# Acyloxyacyl Hydrolase and a Helical Minibinder: Side Chains at a Modelled Interface

The target is acyloxyacyl hydrolase from Pseudomonadota; the sequence shown may be one domain of it.

Target sequence: MLVLAEPSRGETPRHEPRYGVTIYAARISSERTWQHVIRNPFGADYADAFLLVGALSRVWAERREGALLLEAEMQAAYNFGEQHHWEFNAAPLVARWQRFPWNERVATSAAFGIGLSWSTEVPELEVKLEGDSRQLLVYWMLELTAGPPRGRWAASLRLHHRSGGFGLLADDGGMNAIGIGVRYRF

Starting binder sequence, 68 residues: KDKDDKDKDDDKDKDKKDKDKDDDDDKKKIAGLALLSLLAAMAKAIKDDDDEAALKALVKAFPLVLYI

This is the structural model for those sequences.
Amino acid sequence: MLVLAEPSRGETPRHEPRYGVTIYAARISSERTWQHVIRNPFGADYADAFLLVGALSRVWAERREGALLLEAEMQAAYNFGEQHHWEFNAAPLVARWQRFPWNERVATSAAFGIGLSWSTEVPELEVKLEGDSRQLLVYWMLELTAGPPRGRWAASLRLHHRSGGFGLLADDGGMNAIGIGVRYRF
Amino acid sequence: KDKDDKDKDDDKDKDKKDKDKDDDDDKKKIAGLALLSLLAAMAKAIKDDDDEAALKALVKAFPLVLYI
């Protein structure tokens, strides 16, 4: 785990949580770009391919008096349906904005994270749709969360994305998935 | 902008198409190198516990990521 350098600050109770667990289920879109999926998520084409994802995160920095959090996240995703394999993703840097004018009614956050995705095999669906793929690709995500004010639970809506990174890791491959789940902070 | 030298023979169209493909490949390589540099800067900033540098690298990477 990358967050080993924290000294002993555990004896003072913190009213701000530093960890999060997110569990979500997602469906993989067969659209070529994430923009097409976001523009029309209910009319986009989807494959019979799904993810069940567990993610663990930790805040390692905050800015703007807590409005902006920097987090690290690790996750395991099980792919099922048309394909069956595990996918392990790490986003060592996630930026989460959590100050919106309506937060006293609905606690809201928006996040962007980037890192790497390692699939236990070359994903069959990515090869089918894109012609090729790789086990190691760039991972990134966008997330919206919403939940009760001052609560620790939130609903999560996530764009889950694998990409070749302009050919950095692959010329072809990648996927877009839309996921819904819950996030618990502790 | 297009240079106005497309009034050459038919081989020009093939050469122009090949040149445009090479230009697109070069732009992709430049974007990939930029992304790699920003990912390296993020990793260094995280290692150094430098949240300002990490955030700067992330902000610069965001517009590139939107196109992959």

The structures and effects described here are computed by a prediction model, not measured, and real binding may differ.

## The Phe166 loop and the binder's C-terminus

The first variant makes four changes to the starting design, which serves as the template: K28I and I46W in helix 1, Y67F in helix 2, and I68N at the C-terminal end. It is predicted to bind far more weakly, so the template stays. There, binder residues Lys28 and Tyr67 pack against the target's Phe166, and Ile46 against Trp60 and Pro92. Ile68 rests on Trp140, Ser163, Gly165 and Phe166, while its backbone hydrogen-bonds to His161 and Ser163. In the variant the model finds no reliable placement, so the new contacts cannot be read. Polar Asn68 may suit this surface less well than isoleucine, but the four changes are not separated.

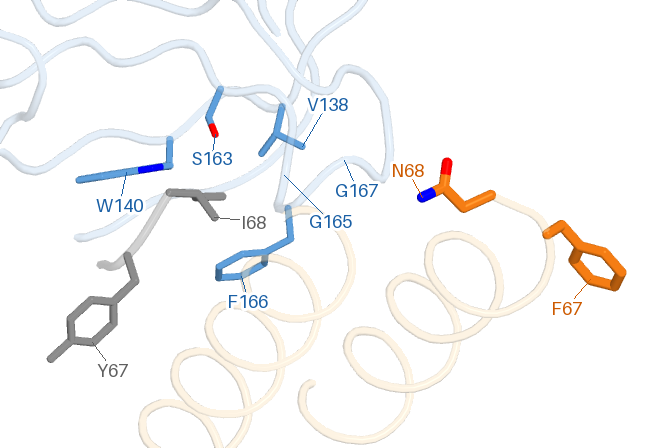
Changes I68N and Y67F near target residues Trp140, Ser163 and Phe166, with the variant laid onto the template's pose; old side chains are gray, new ones orange and target residues blue. The close-ups each come from a single predicted structure, whose polar contacts are dashed; some don't hold up in repeat predictions, and the text doesn't count them.

## The middle of helix 2 and the Leu93 strand

The next variant combines L36K in helix 1, D49L in the loop between the helices, and L58M and L64Q in helix 2. It ranks far lower than the template, which is kept. Leu36 packs on the target's Leu168, Leu58 on Leu93, Ala95 and Phe112, and Leu64 on Phe166; Asp49 only grazes Trp60. None of the replacements can be located with confidence. Gln64 may be a poor exchange, since it offers Phe166 a more polar side chain than leucine.

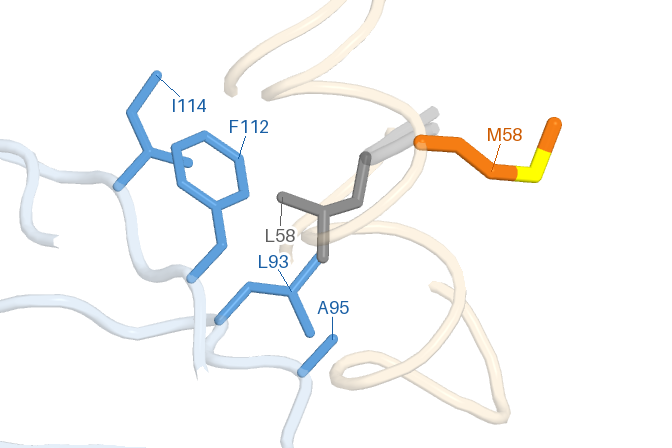
Change L58M near target residues Leu93, Ala95, Phe112 and Ile114, with the variant laid onto the template's pose.

D49I in the loop is now joined by E52D, A54S and L64W in helix 2. This is a far poorer predicted binder, and the template is unchanged. Glu52 makes slight contact with the target's Arg63, while Ala54 sits against Trp60 and Leu93. The model again gives no dependable position for the altered residues. Trp64 is much bulkier than the leucine that packs on Phe166, and may be hard to accommodate.

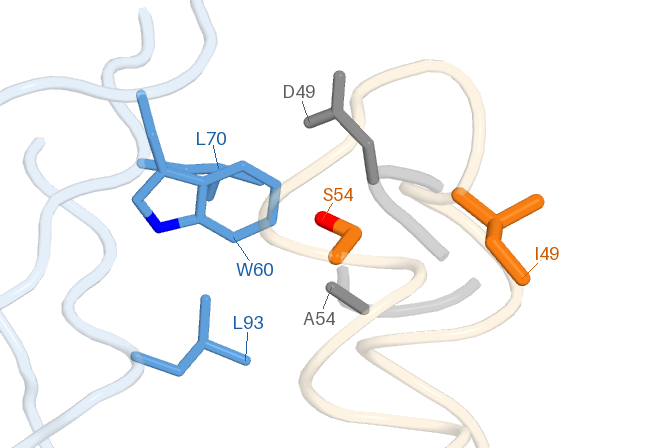
Changes D49I and A54S near target residues Trp60, Leu70 and Leu93, with the variant laid onto the template's pose.

## Helix 1 and the C-terminal residue

Another variant carries L35E and L39F in helix 1, E52R in helix 2 and I68H at the C-terminus. A large predicted loss follows, and the template remains. Leu35 packs on the target's Gly165 and Leu39 on Ile114, contacts that cannot be traced in the variant. One likely problem is Arg52: it replaces a negative charge near the target's Arg63 with a positive one, and like charges repel.

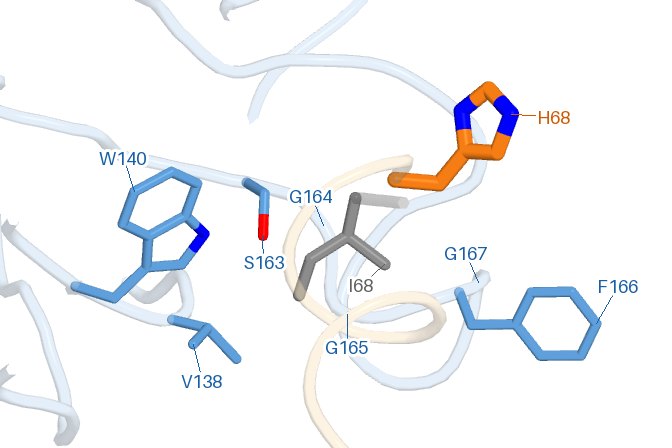
Change I68H near target residues Val138, Trp140, Ser163 and Phe166.

The following set is L58I, F62M and L64F in helix 2, with I68V at the end of the chain. It is computed to be far less favorable, and the template holds. Phe62 packs on the target's Phe112, and the other three residues have the hydrophobic contacts already described. Every replacement is also hydrophobic, yet the binder's placement becomes uncertain. The contacts do not explain why.

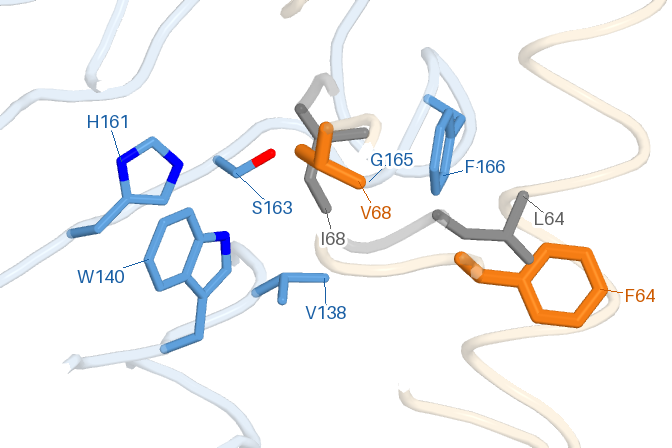
Changes I68V and L64F near target residues Val138, Trp140, His161, Ser163 and Phe166.

K28L in helix 1 comes next, with D51Q and F62L in helix 2 and I68V at the C-terminus. These changes are predicted to weaken binding greatly, so none is carried forward. In the template, Asp51 packs on the target's Trp60 and Ala61 and forms a salt bridge with Arg63. Although the variant's own contacts are unresolved, neutral Gln51 cannot keep that charge pairing, which may contribute to the loss.

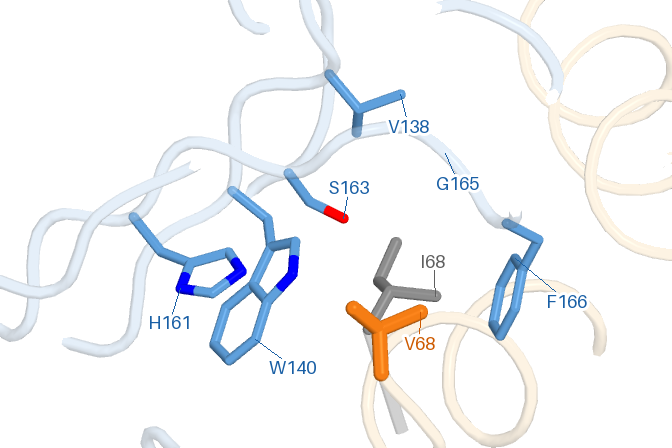
Change I68V near target residues Val138, Trp140, His161, Ser163 and Phe166.

In the variant with K28Q and L35W in helix 1, D49G in the loop and L64F in helix 2, the outcome is again a large predicted loss. The template stays as it was. Position 35 faces Gly165, while 28 and 64 both meet Phe166. No trustworthy arrangement emerges for the new side chains. Trp35 is far larger than leucine and may crowd its surroundings.

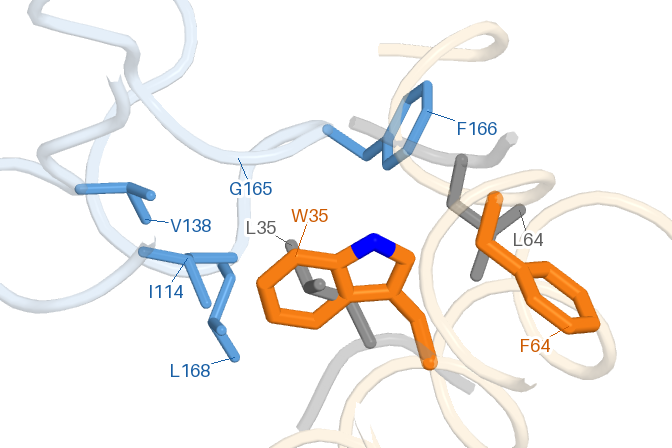
Changes L35W and L64F near target residues Ile114, Gly165, Phe166 and Leu168, with the variant laid onto the template's pose.

## Helix 2 against Trp140 and Trp34

K28R and A31T in helix 1 are paired with V65T and Y67K in helix 2. The variant ranks far below the template, which is retained. Ala31 joins Lys28 and Tyr67 on the target's Phe166, and Val65 packs among Phe112, Ile114 and Trp140. The modelled contacts are lost to uncertainty here too. Thr65 is close to valine in size but more polar, which may be a disadvantage among these hydrophobic residues.

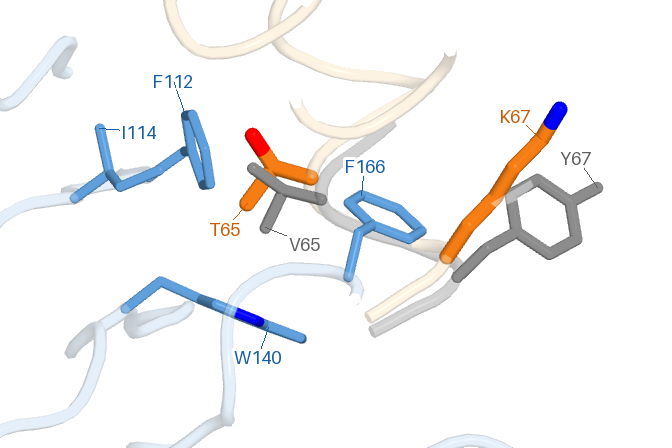
Changes V65T and Y67K near target residues Phe112, Ile114, Trp140 and Phe166.

A31E and M42V in helix 1 accompany V65I and L66P in helix 2. Together they make a far poorer predicted binder, and the template is kept. Met42 packs on the target's Leu93 and Ile114. Leu66 packs on Trp34, and its backbone hydrogen-bonds to Trp34 and Gln35. The variant cannot be placed securely. Proline tends to disrupt helices and limits backbone hydrogen bonding, so Pro66 is a plausible contributor.

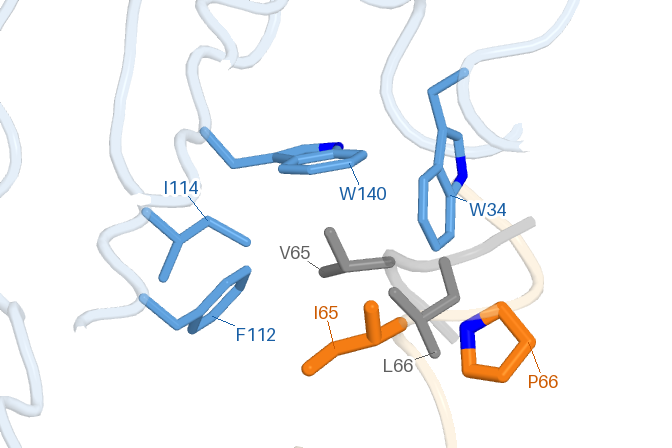
Changes V65I and L66P near target residues Trp34, Phe112, Ile114 and Trp140.

## The Phe112 face and the Leu168 edge

K28N and L36K in helix 1 are combined with E52D and L58N in helix 2. The combination is computed to be far less favorable, leaving the template in place. The original residues meet Phe166, Leu168, Arg63, and the Leu93, Ala95 and Phe112 group, respectively. Their replacements have no reliable modelled position. Asn28 is shorter than lysine and uncharged, so it may be less able to reach Phe166.

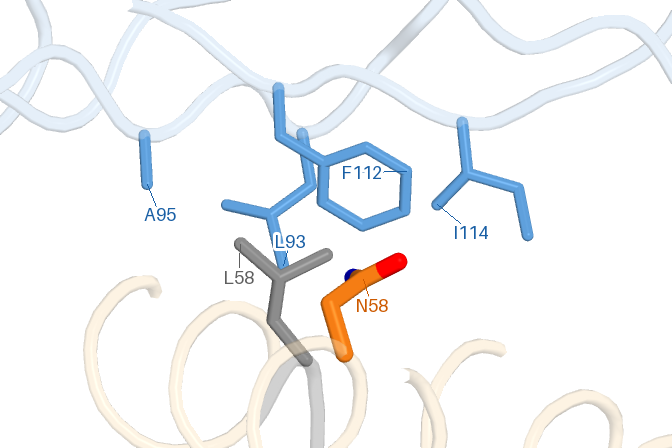
Change L58N near target residues Leu93, Ala95, Phe112 and Ile114, with the variant laid onto the template's pose.

L35E, L36F and L39T alter helix 1, and E52Q alters helix 2. Binding is predicted to weaken greatly, and the template does not change. The three leucines lie along Gly165, Leu168 and Ile114 of the target. How the new residues would sit is unclear from the model. Thr39 is smaller and more polar than leucine, and probably offers Ile114 less hydrophobic surface.

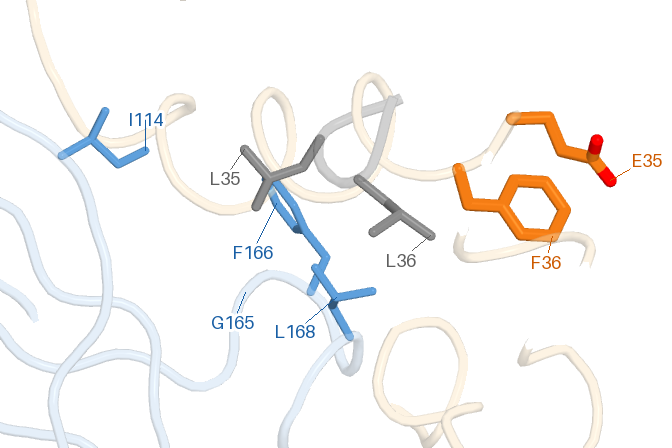
Changes L35E and L36F near target residues Ile114, Gly165, Phe166 and Leu168, with the variant laid onto the template's pose.

A31E in helix 1, L55I and L58R in helix 2, and I68M at the C-terminus form another variant. It ranks far lower, and the template stands. Leu55 packs on the target's Arg63, Leu68 and Leu70, beside the contacts of Leu58. No secure pose shows what replaces them. Arg58 would bring a charge to the hydrophobic patch of Leu93, Ala95 and Phe112, a likely drawback.

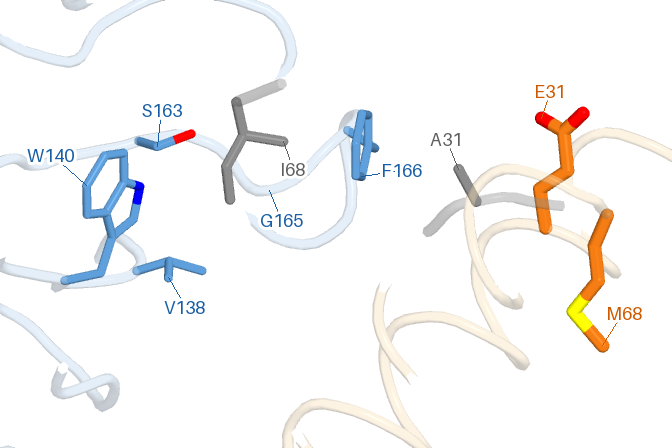
Changes I68M and A31E near target residues Trp140, Ser163, Gly165 and Phe166, with the variant laid onto the template's pose.

## From Ile114 to Arg63 and Asp171

L39F in helix 1 is now combined with E52D and V65A in helix 2 and I68M at the C-terminus. A large predicted gain makes this variant the new template. Phe39 packs on the target's Ile114, Gly115, Val138 and Leu168, where leucine met only Ile114. Asp52 forms a salt bridge with Arg63. Ala65 gives up Ile114 but keeps Phe112 and Trp140, and its backbone now hydrogen-bonds to Trp140. Met68 gains Val138 while losing Trp140 and the backbone hydrogen bonds of Ile68. Phenylalanine's larger aromatic surface may explain the wider contacts at 39, but the gain belongs to the set. L39F, E52D and I68M each appear above in much weaker company.

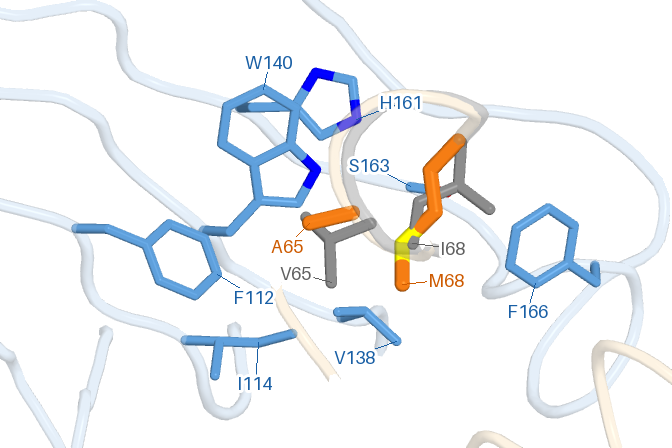
Changes I68M and V65A near target residues Phe112, Ile114, Val138, Trp140 and Phe166.

Built on that template, the next variant has K28R, A31Q and L36K in helix 1 and D51A in helix 2. It is a better predicted binder and becomes the template in turn. Lys28 had only brushed Phe166; Arg28 packs on it, and its side chain hydrogen-bonds to the backbone of Asp171. Gln31 still packs on Phe166 and Lys36 on Leu168. Ala51 makes only light contact, while Asp52 keeps its salt bridge with Arg63. Arginine's longer side chain and greater hydrogen-bonding capacity may help at 28, although the four changes are not tested singly.

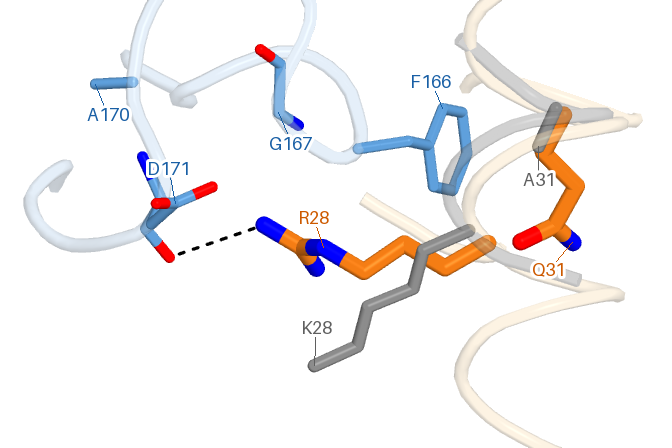
Changes K28R and A31Q near target residues Phe166, Gly167, Ala170 and Asp171.

## The helix 2 core

Q31R in helix 1 is joined by L55I, L58N and K60Q in helix 2. The variant is predicted to bind about as well as the template, which is retained. Arg31 still packs on Phe166, and Ile55 on Leu68 and Leu70. Residue 60 has no lasting contact with the target in either version. Asn58 gives up packing on Leu93, Val94 and Ala95 but keeps Phe112, and its side chain hydrogen-bonds to the backbone of Leu93 and Phe112. These polar contacts may offset the lost packing.

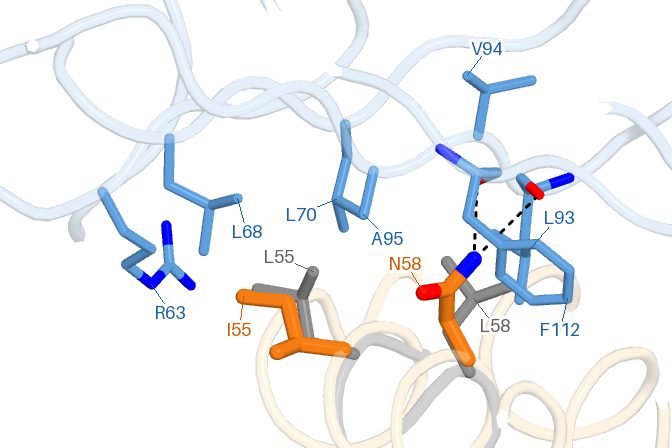
Changes L58N and L55I near target residues Leu68, Leu70, Leu93, Ala95 and Phe112.

L35I in helix 1 goes with A51S, L55V and A65G in helix 2. The result is computed to be far less favorable, and the template is not replaced. Ile35 exchanges Gly165 for Phe166 while keeping Leu168. Val55 loses Leu68 but reaches Arg63, and Ser51 still makes only light contact. Gly65 keeps the backbone hydrogen bond to Trp140 but no longer packs on Phe112 or Trp140. Having no side chain, glycine cannot fill that space. Even so, these modest shifts do not fully explain so large a loss.

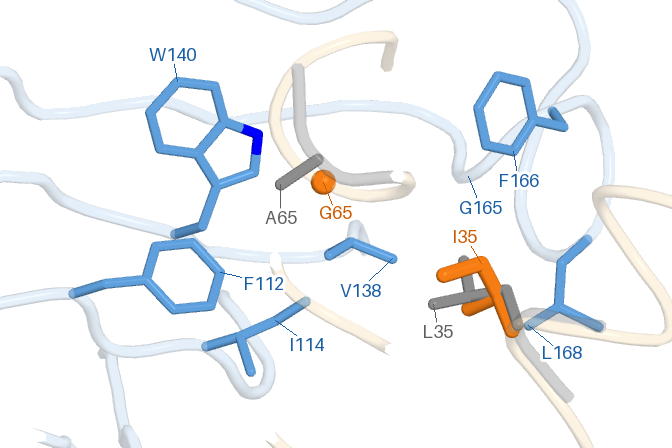
Changes L35I and A65G near target residues Phe112, Trp140, Gly165, Phe166 and Leu168.

The best design overall carries L39F, E52D, V65A and I68M together with K28R, A31Q, L36K and D51A. It is predicted to bind far more strongly than the starting design.

Final binder sequence: KDKDDKDKDDDKDKDKKDKDKDDDDDKRKIQGLALKSLFAAMAKAIKDDDADAALKALVKAFPLALYM

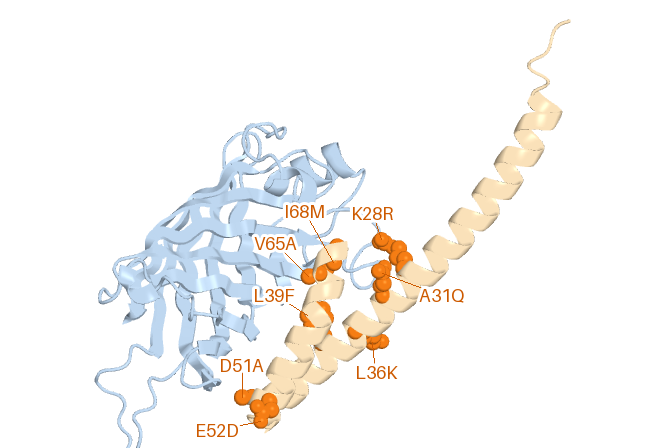
The whole final complex, with the target in pale blue, the binder in pale orange and the side chains that differ from the start as orange spheres.

## What this target wants from a binder

The predictions favor a hydrophobic core flanked by a few well-placed polar groups. At 39, phenylalanine spans Ile114, Val138 and Leu168, and small, polar threonine looks less suitable. Position 65 seems to want a small side chain: alanine is in the best design, while threonine, isoleucine and glycine occur only in poorer sets. Leucine serves well at 55 and 58, though Ile55 and Asn58 are tolerated together; a charge at 58 is best avoided.

Near Arg63, an acidic residue is favored, with Asp52 able to make the salt bridge once Asp51 is gone. Arg28 suits Phe166 and the backbone of Asp171, and 31 and 36 accept polar side chains that still pack. Leu64 and Leu66 are worth keeping, and proline at 66 is a risk. Methionine works at 68 in the best design.

These lessons stay tentative, because changes came in fours. Arg28, Lys36, Phe39, Asp52 and Met68 all occur in much poorer variants too, so their predicted value depends on their partners.